# A nanobody against a probable zinc-binding domain-containing protein

The target, a probable zinc-binding domain-containing protein or one domain of it: MSTGGHSVSYQDKTIKCRDCGQDFVFSASEQQFFAEKGFTNEPKRCPTCRRAKRDSTSSAQGNQRTW

The starting nanobody: QVQLVESGGGLVQAGGSLRLSCAASGSISSDNTMGWYRQAPGKERELVAAITSSDLEIYADSVKGRFTISRDNAKNTVYLQMNSLKPEDTAVYYCNFRAFSYASGRLLSRDYWGKGTPVTVSS

This is the structural model for those sequences.
Amino acid sequence: MSTGGHSVSYQDKTIKCRDCGQDFVFSASEQQFFAEKGFTNEPKRCPTCRRAKRDSTSSAQGNQRTW
Amino acid sequence: QVQLVESGGGLVQAGGSLRLSCAASGSISSDNTMGWYRQAPGKERELVAAITSSDLEIYADSVKGRFTISRDNAKNTVYLQMNSLKPEDTAVYYCNFRAFSYASGRLLSRDYWGKGTPVTVSS
Repeated sequence: MSTGGHSVSYQDKTIKCRDCGQDFVFSASEQQFFAEKGFTNEPKRCPTCRRAKRDSTSSAQGNQRTW
Repeated sequence: QVQLVESGGGLVQAGGSLRLSCAASGSISSDNTMGWYRQAPGKERELVAAITSSDLEIYADSVKGRFTISRDNAKNTVYLQMNSLKPEDTAVYYCNFRAFSYASGRLLSRDYWGKGTPVTVSS
């Protein structure tokens, strides 16, 4: 069992996109940045669907932009 | 190795809007996060908003719903649309580029900063 805390090395994490169902990566660099800034939420959409939602202009359904 | 050029700051009345731009040039790594920080006199620099290379957006609670960050990867440029501005938003706004890389199996990061662009919101 490793020691807890800041010494945890981040590794890419695979997440299932809520829109298209494809796996995408929440990268080690993104995880480190989130932890540094105190954000605990993980992304729910893959980059492709994330961008498509922004481009579609019908994204008014989501008031929280990119979450 | 990364140079940042900010623009778009200035003086605006409360309730007004401004759009900040920051163009990055030089050795642009593909794994990066760009963002905006601000610093008012006598206060510490604080995160305002950031956007990752995969278009994940992060906002400080104080600006959620009012500010929107976006990026144009073809131009290596980040934008901050600031709406419904308040006097409390008065600060120098700094563009940040954080480059990530691996060395010896470890994830490393380096920050590059712009010179800052002043924003003043009058009541």

The site lay mainly on two helical stretches of the target. One carried E30, F33, F34, E36 and K37, and the other the basic R50, R51 and R54, with F39 and P43 in the loop between. The binder's CDR2 made most of the contacts, supported by CDR1, CDR3 and the framework.

All structures and binding effects here were computed, and none was measured experimentally. Numbering runs sequentially along each chain, without an antibody scheme. Each trial mutated the incumbent, the best binder so far.

## CDR2 and the hydrophobic pocket

Trial 1 combined L56->T and L107->I. L56 sat among target F26, E30, F34, P43 and R50, while L107 in CDR3 lay against target A28, S29 and Q32. The modelled interaction got weaker. I107 kept the same partners, but T56 retained only packing on F34 and a hydrogen bond to E30, which lost its bond to binder S54. Poorer filling of the pocket was the likely cause, though neither mutation was isolated.

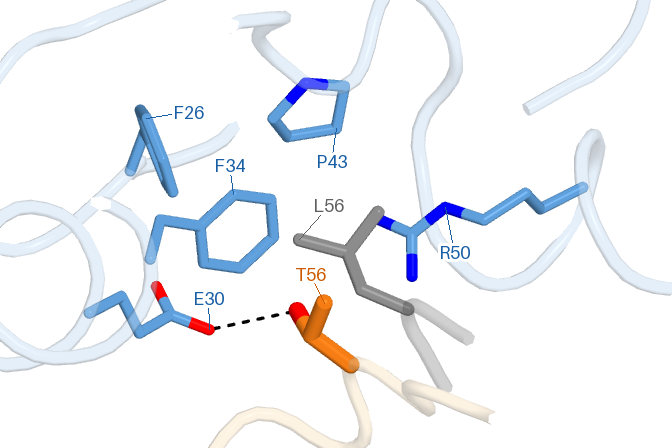
L56->T among target F26, E30, F34, P43 and R50, with the old side chain gray, the new one orange and target residues blue. The close-ups each come from a single predicted structure, whose polar contacts are dashed; a bond that most other predictions lack is treated as absent in the text.

Trial 2 paired E57->D with I58->L. E57 formed a salt bridge with target R54, and I58 rested on target F33, F34 and F39. The modelled interaction became stronger, and both mutations were kept. L58 met the same aromatic rings and D57 had no lasting partner, so the contacts did not explain the gain.

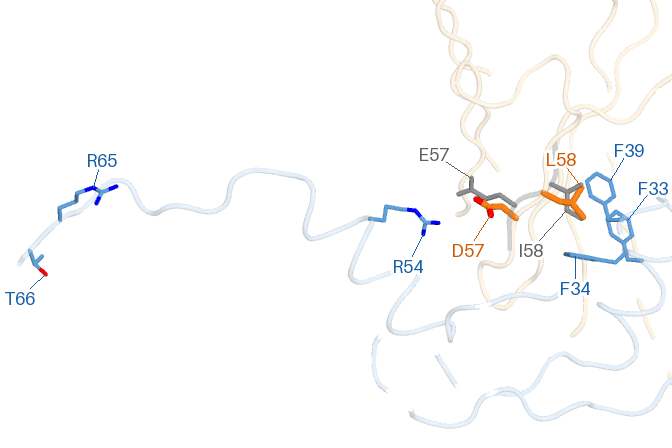
I58->L and E57->D with target F33, F34, F39 and R54.

Trial 3 made L56->F, replacing the leucine nestled against target F26, F34 and P43. This weakened the modelled interaction. The ring left F26 and reached target F24 and P47 as the binder shifted. Binder D57 gained bonds to target R50, but binder S54 lost its own, and binder D55 lost its salt bridge to target R54. The ring was probably too bulky.

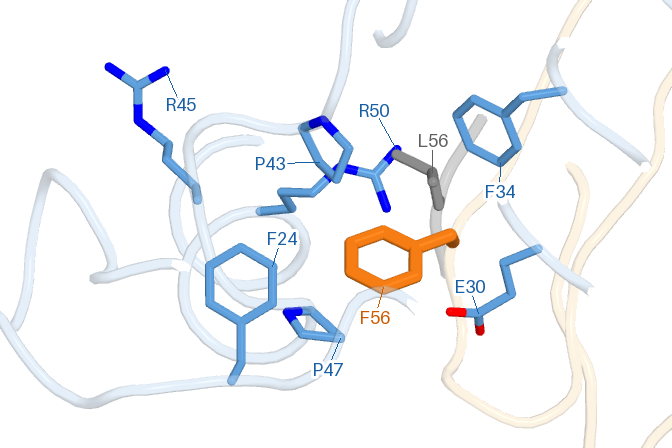
L56->F with target F24, F34, P43, P47 and R50.

In trial 4, L56->I exchanged the same pocket leucine for its isomer. The modelled interaction grew much stronger, and this design became the incumbent. I56 kept target F26, F34, P43 and R50 while trading E30 for W67. Binder D57 gained a backbone hydrogen bond with W67, and binder L47 settled against target F39. Branching nearer the backbone apparently suited the pocket, provided the side chain retained leucine's size and hydrophobicity.

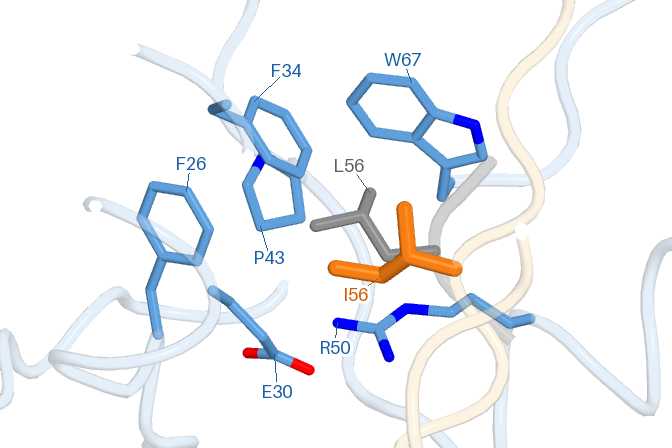
L56->I with target F26, E30, F34, P43, R50 and W67.

## The charged residues and the CDR3 edge

Trial 5 introduced D57->R and R98->S. D57 by now paired with target R54 as well as bonding to W67. R98 in CDR3 lay on target F33 and formed a salt bridge with E36, close to the like-charged K37. A much weaker modelled interaction followed. R57 put positive charge beside R54, and S98 made no consistent contact. Either lost salt bridge could have mattered.

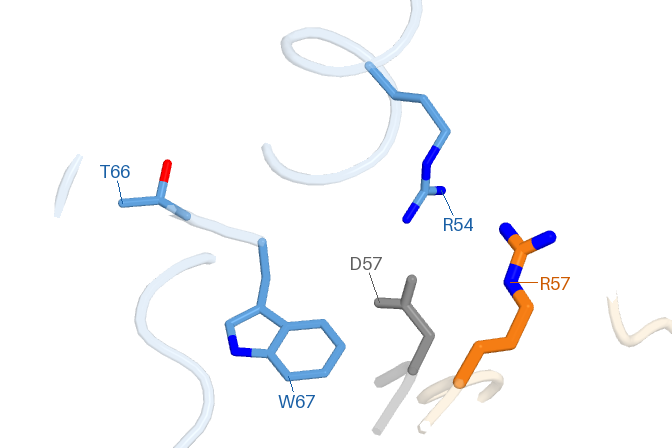
D57->R with target R54, T66 and W67.

Trial 6 joined D55->W with Y59->F. D55 had a salt bridge to target R51 and a backbone hydrogen bond with R54, whereas Y59 only grazed target F39. The modelled interaction weakened. W55 lay across target R50, R51 and R54, F59 met target N63, and binder I69 gained a backbone hydrogen bond with R54. The added contacts may not have repaid the lost charge pairing.

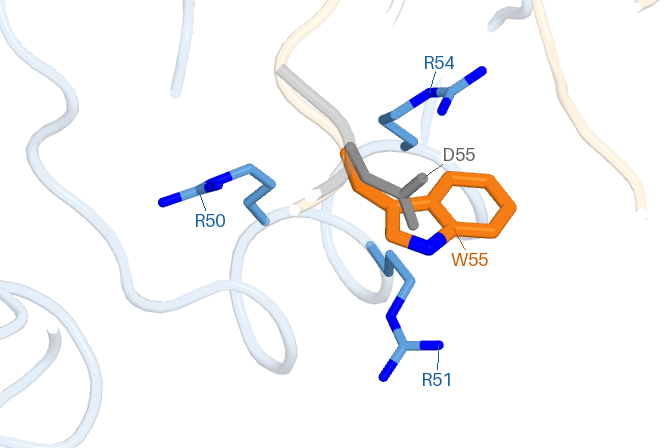
D55->W with target R50, R51 and R54.

Trial 7 made F100->I in CDR3, where the phenylalanine leaned on target S29. The modelled interaction got much weaker. I100 still touched S29, but the binder moved, and CDR2 lost contacts with target R50, R54 and W67. The ring may have helped to seat the whole binder.

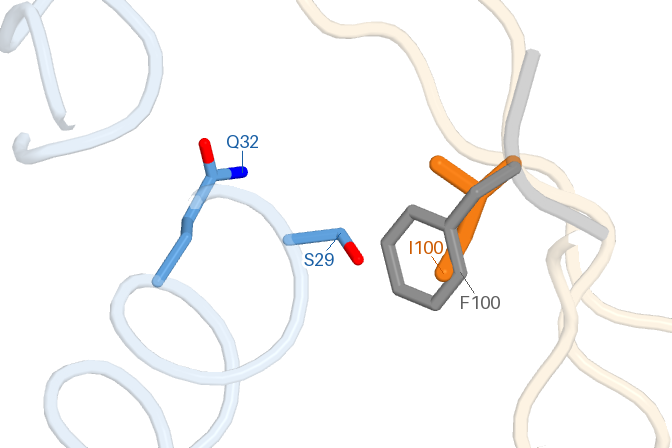
F100->I with target S29 and Q32.

Trial 8, R98->Y, replaced the arginine that covered target F33 and paired with E36. It left the modelled interaction far weaker. Y98 touched both and hydrogen-bonded to E36, while binder S54 and F100 added contacts with target E30 and Q32, respectively. A neutral hydrogen bond seemed a poor substitute for the salt bridge.

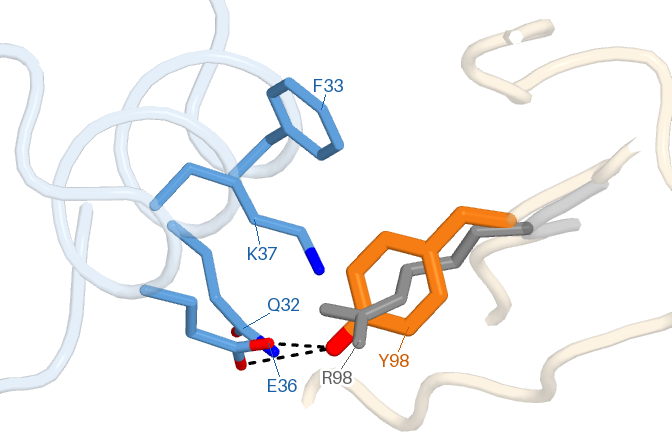
R98->Y with target Q32, F33, E36 and K37.

In trial 9, D55->S changed the aspartate paired with target R51. The modelled interaction weakened sharply. S55 touched and hydrogen-bonded to R51, and the backbone bond with target R54 survived. With the partners unchanged, the missing negative charge was the likeliest explanation.

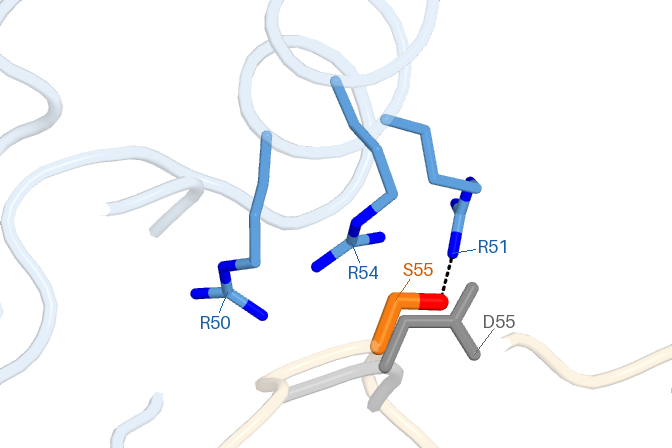
D55->S with target R50, R51 and R54.

Trial 10 tried F100->Q at the ring resting on target S29. The result was a much weaker modelled interaction. Q100 kept that contact and added a hydrogen bond to S29, which suggested that a flexible polar group could not replace a rigid aromatic one.

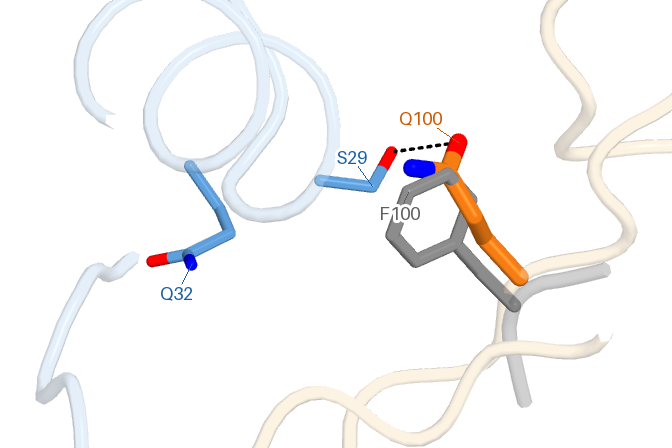
F100->Q with target S29 and Q32.

## The helix face around target E30 and F33

Trial 11 made T33->I in CDR1, where the threonine sat against target F33. The modelled interaction strengthened, and the mutation joined the incumbent. I33 touched the same ring. Exchanging a hydroxyl for more hydrocarbon probably gave that aromatic surface a better-matched neighbour.

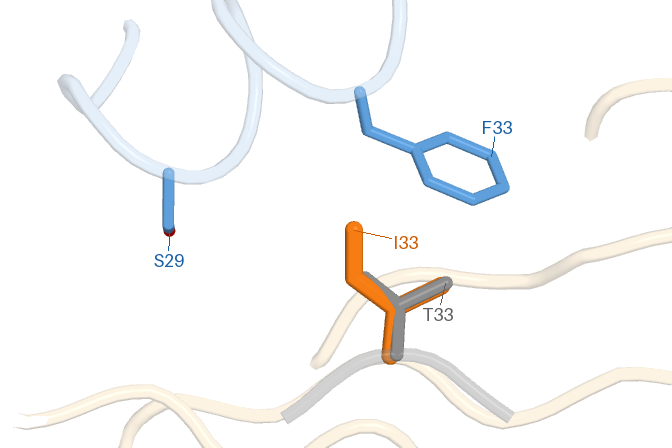
T33->I with target S29 and F33.

Trial 12 combined D55->H and L58->F. D55 paired with target R51, and L58 lay among target F33, F34, F39 and W67. The modelled interaction became far weaker. H55 touched R51 without a salt bridge. F58 kept its neighbours, but binder Y37, L47 and R98 lost their packing against target K37, F39 and F33, respectively. Lost charge and crowding by the new ring may both have contributed.

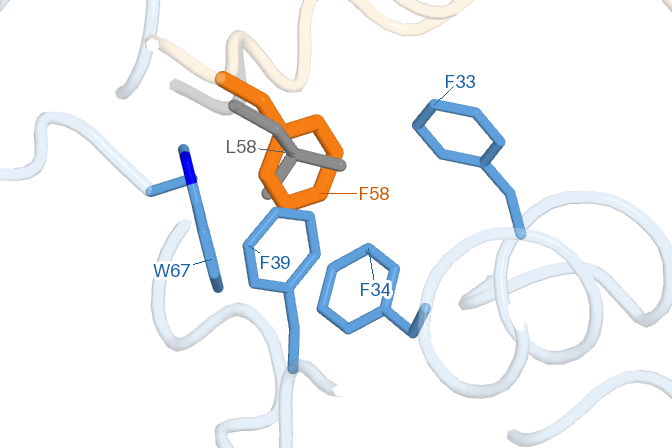
L58->F with target F33, F34, F39 and W67.

Trial 13 brought T52->V and S54->N into CDR2. Both original residues hydrogen-bonded to target E30, and S54 also to target R50. Together the mutations greatly weakened the modelled interaction. V52 merely touched E30, while N54 still bonded to it but kept only the backbone bond with R50. Binder R98 also came off target F33. One or both hydroxyls probably mattered.

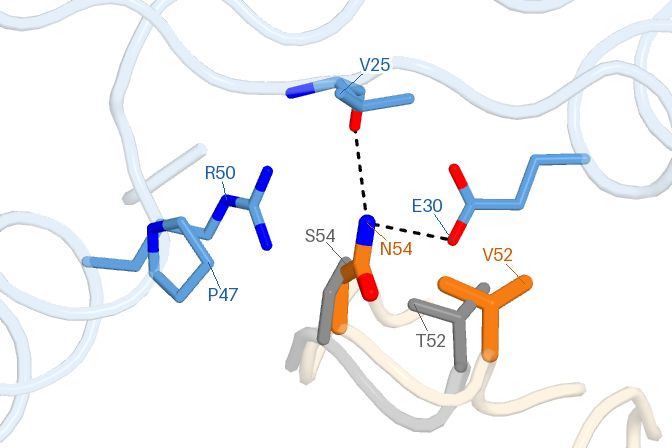
S54->N and T52->V with target E30, P47 and R50.

## The margins of CDR1 and CDR3

Trial 14 made N32->H at a CDR1 residue with no regular target partner. The modelled interaction was essentially unchanged, and the incumbent stayed. H32 found no partner either, as expected for a position outside the interface.

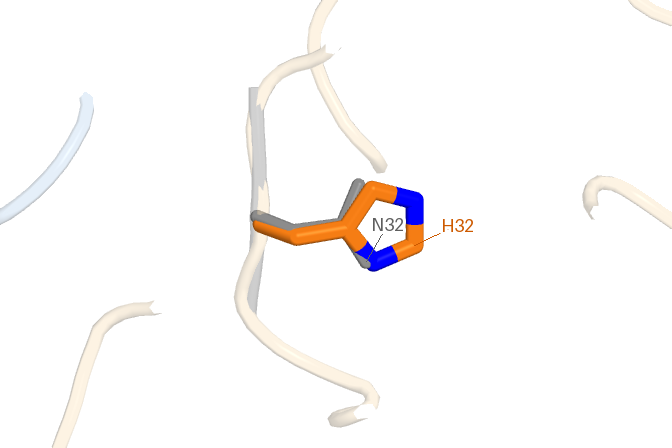
N32->H, with no target residue near enough to be drawn.

In trial 15, Y102->R altered a CDR3 tyrosine that just brushed target A28. The modelled interaction stayed about the same, and the mutation was not kept. R102 skimmed target Y10, D12 and A28, apparently too loosely to profit from the aspartate's charge.

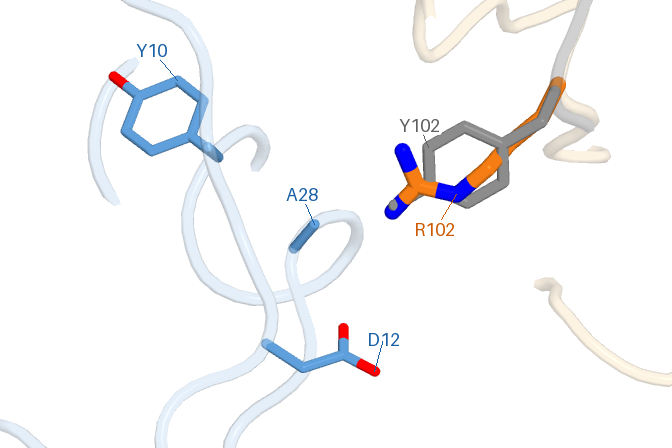
Y102->R with target Y10, D12 and A28.

Trial 16 returned to the ring on target S29 with F100->M. The modelled interaction got much weaker, although M100 still touched S29. The contacts alone did not explain this, but the losses with isoleucine, glutamine and methionine pointed to a need for the ring's size or flat shape.

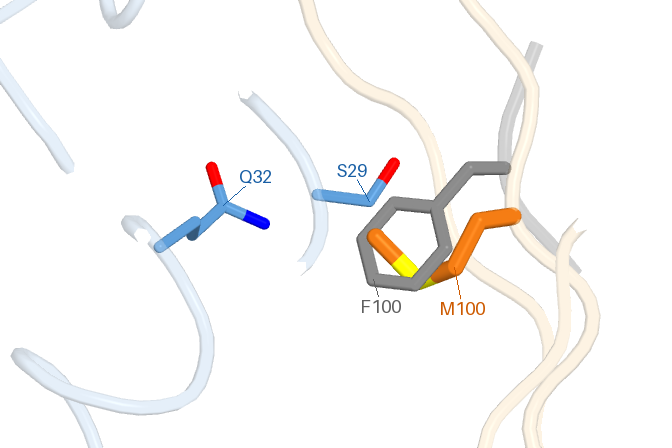
F100->M with target S29 and Q32.

## CDR2 beside target R50 and R54

Trial 17 coupled I33->V with D57->I. I33 rested on target F33, while D57 paired with target R54 and had a backbone hydrogen bond with W67. The modelled interaction came out far weaker. V33 still met F33, but I57 only leaned on R54. Binder I56 picked up target E30, and binder L47 left target F39. The lost polar bonds were a plausible cause, though the smaller valine could have contributed.

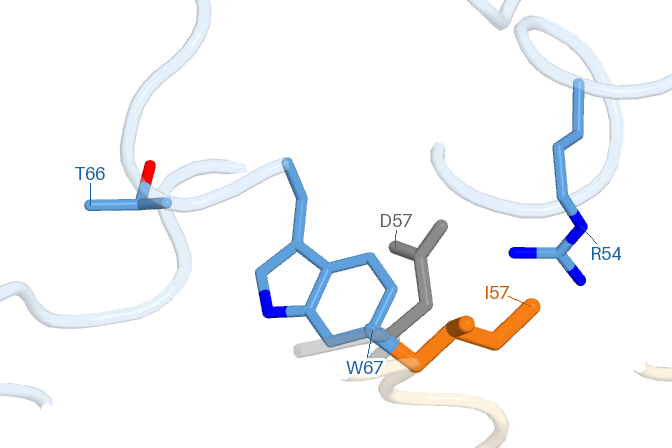
D57->I with target R54, T66 and W67.

Trial 18 combined S54->T with Y102->R. S54 hydrogen-bonded to target E30 and R50, and Y102 hardly reached target A28. The modelled interaction changed little, so neither mutation was retained. T54 preserved the bonds and touched target P47, while R102 remained peripheral. Threonine's hydroxyl seemed able to stand in for serine's.

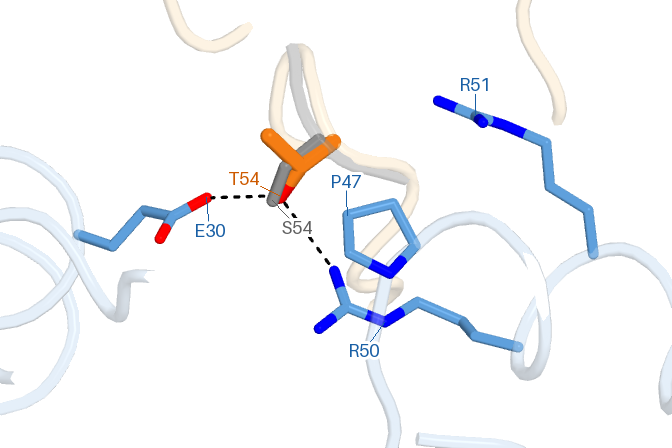
S54->T with target E30, P47, R50 and R51.

Trial 19 made I56->W, where isoleucine sat among target F26, F34, P43, R50 and W67. The modelled interaction became much weaker. W56 gave up F26 and W67 and reached target F24, R45, C46 and P47. Binder S54 lost its bonds to R50, and binder L47 parted from target F39. As with phenylalanine here, excess bulk probably disturbed the neighbouring contacts.

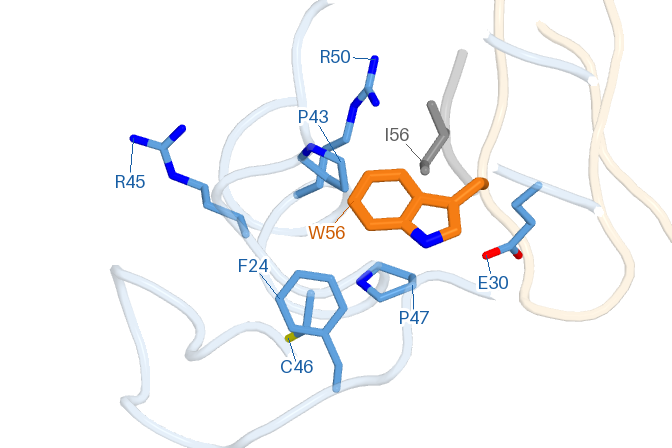
I56->W with target F24, P43, R45, C46, P47 and R50.

## The interface as a whole

The best design, reached in trial 11, carried T33->I, L56->I, E57->D and I58->L. Its modelled interaction was much stronger than that of the starting nanobody, and its interface was predicted with confidence.

The final sequence: QVQLVESGGGLVQAGGSLRLSCAASGSISSDNIMGWYRQAPGKERELVAAITSSDIDLYADSVKGRFTISRDNAKNTVYLQMNSLKPEDTAVYYCNFRAFSYASGRLLSRDYWGKGTPVTVSS

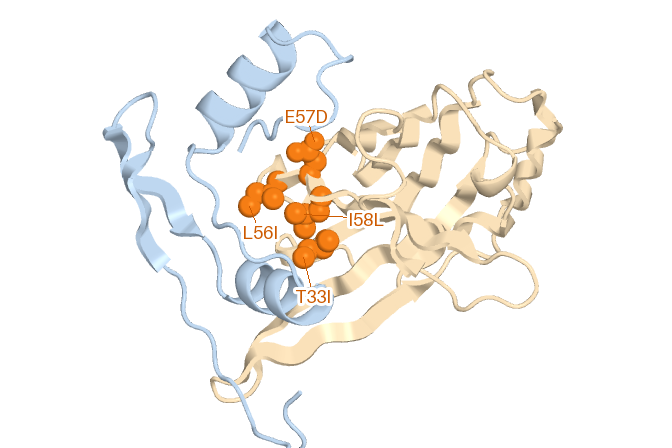
The final complex, with the target pale blue, the binder pale orange and side chains that differ from the start as orange spheres.

The predictions favored medium-sized aliphatic side chains against this target's aromatic surface. Isoleucine suited binder position 56, between target F26, F34 and P43, and position 33, on target F33. Leucine at 58 completed the patch, although its effect was never separated from that of aspartate at 57.

Around this core, they favored complementary charges: binder D55 against target R51, binder R98 against target E36 and, less certainly, binder D57 against target R54. They also favored keeping phenylalanine at binder position 100, and probably small hydroxyl-bearing residues at 52 and 54 near target E30 and R50. Binder positions 32 and 102 tolerated the mutations tried. By these predictions, the changes to avoid were aromatic bulk or a small polar residue at 56, loss of the ring at 100, and trading a salt bridge for neutral contacts.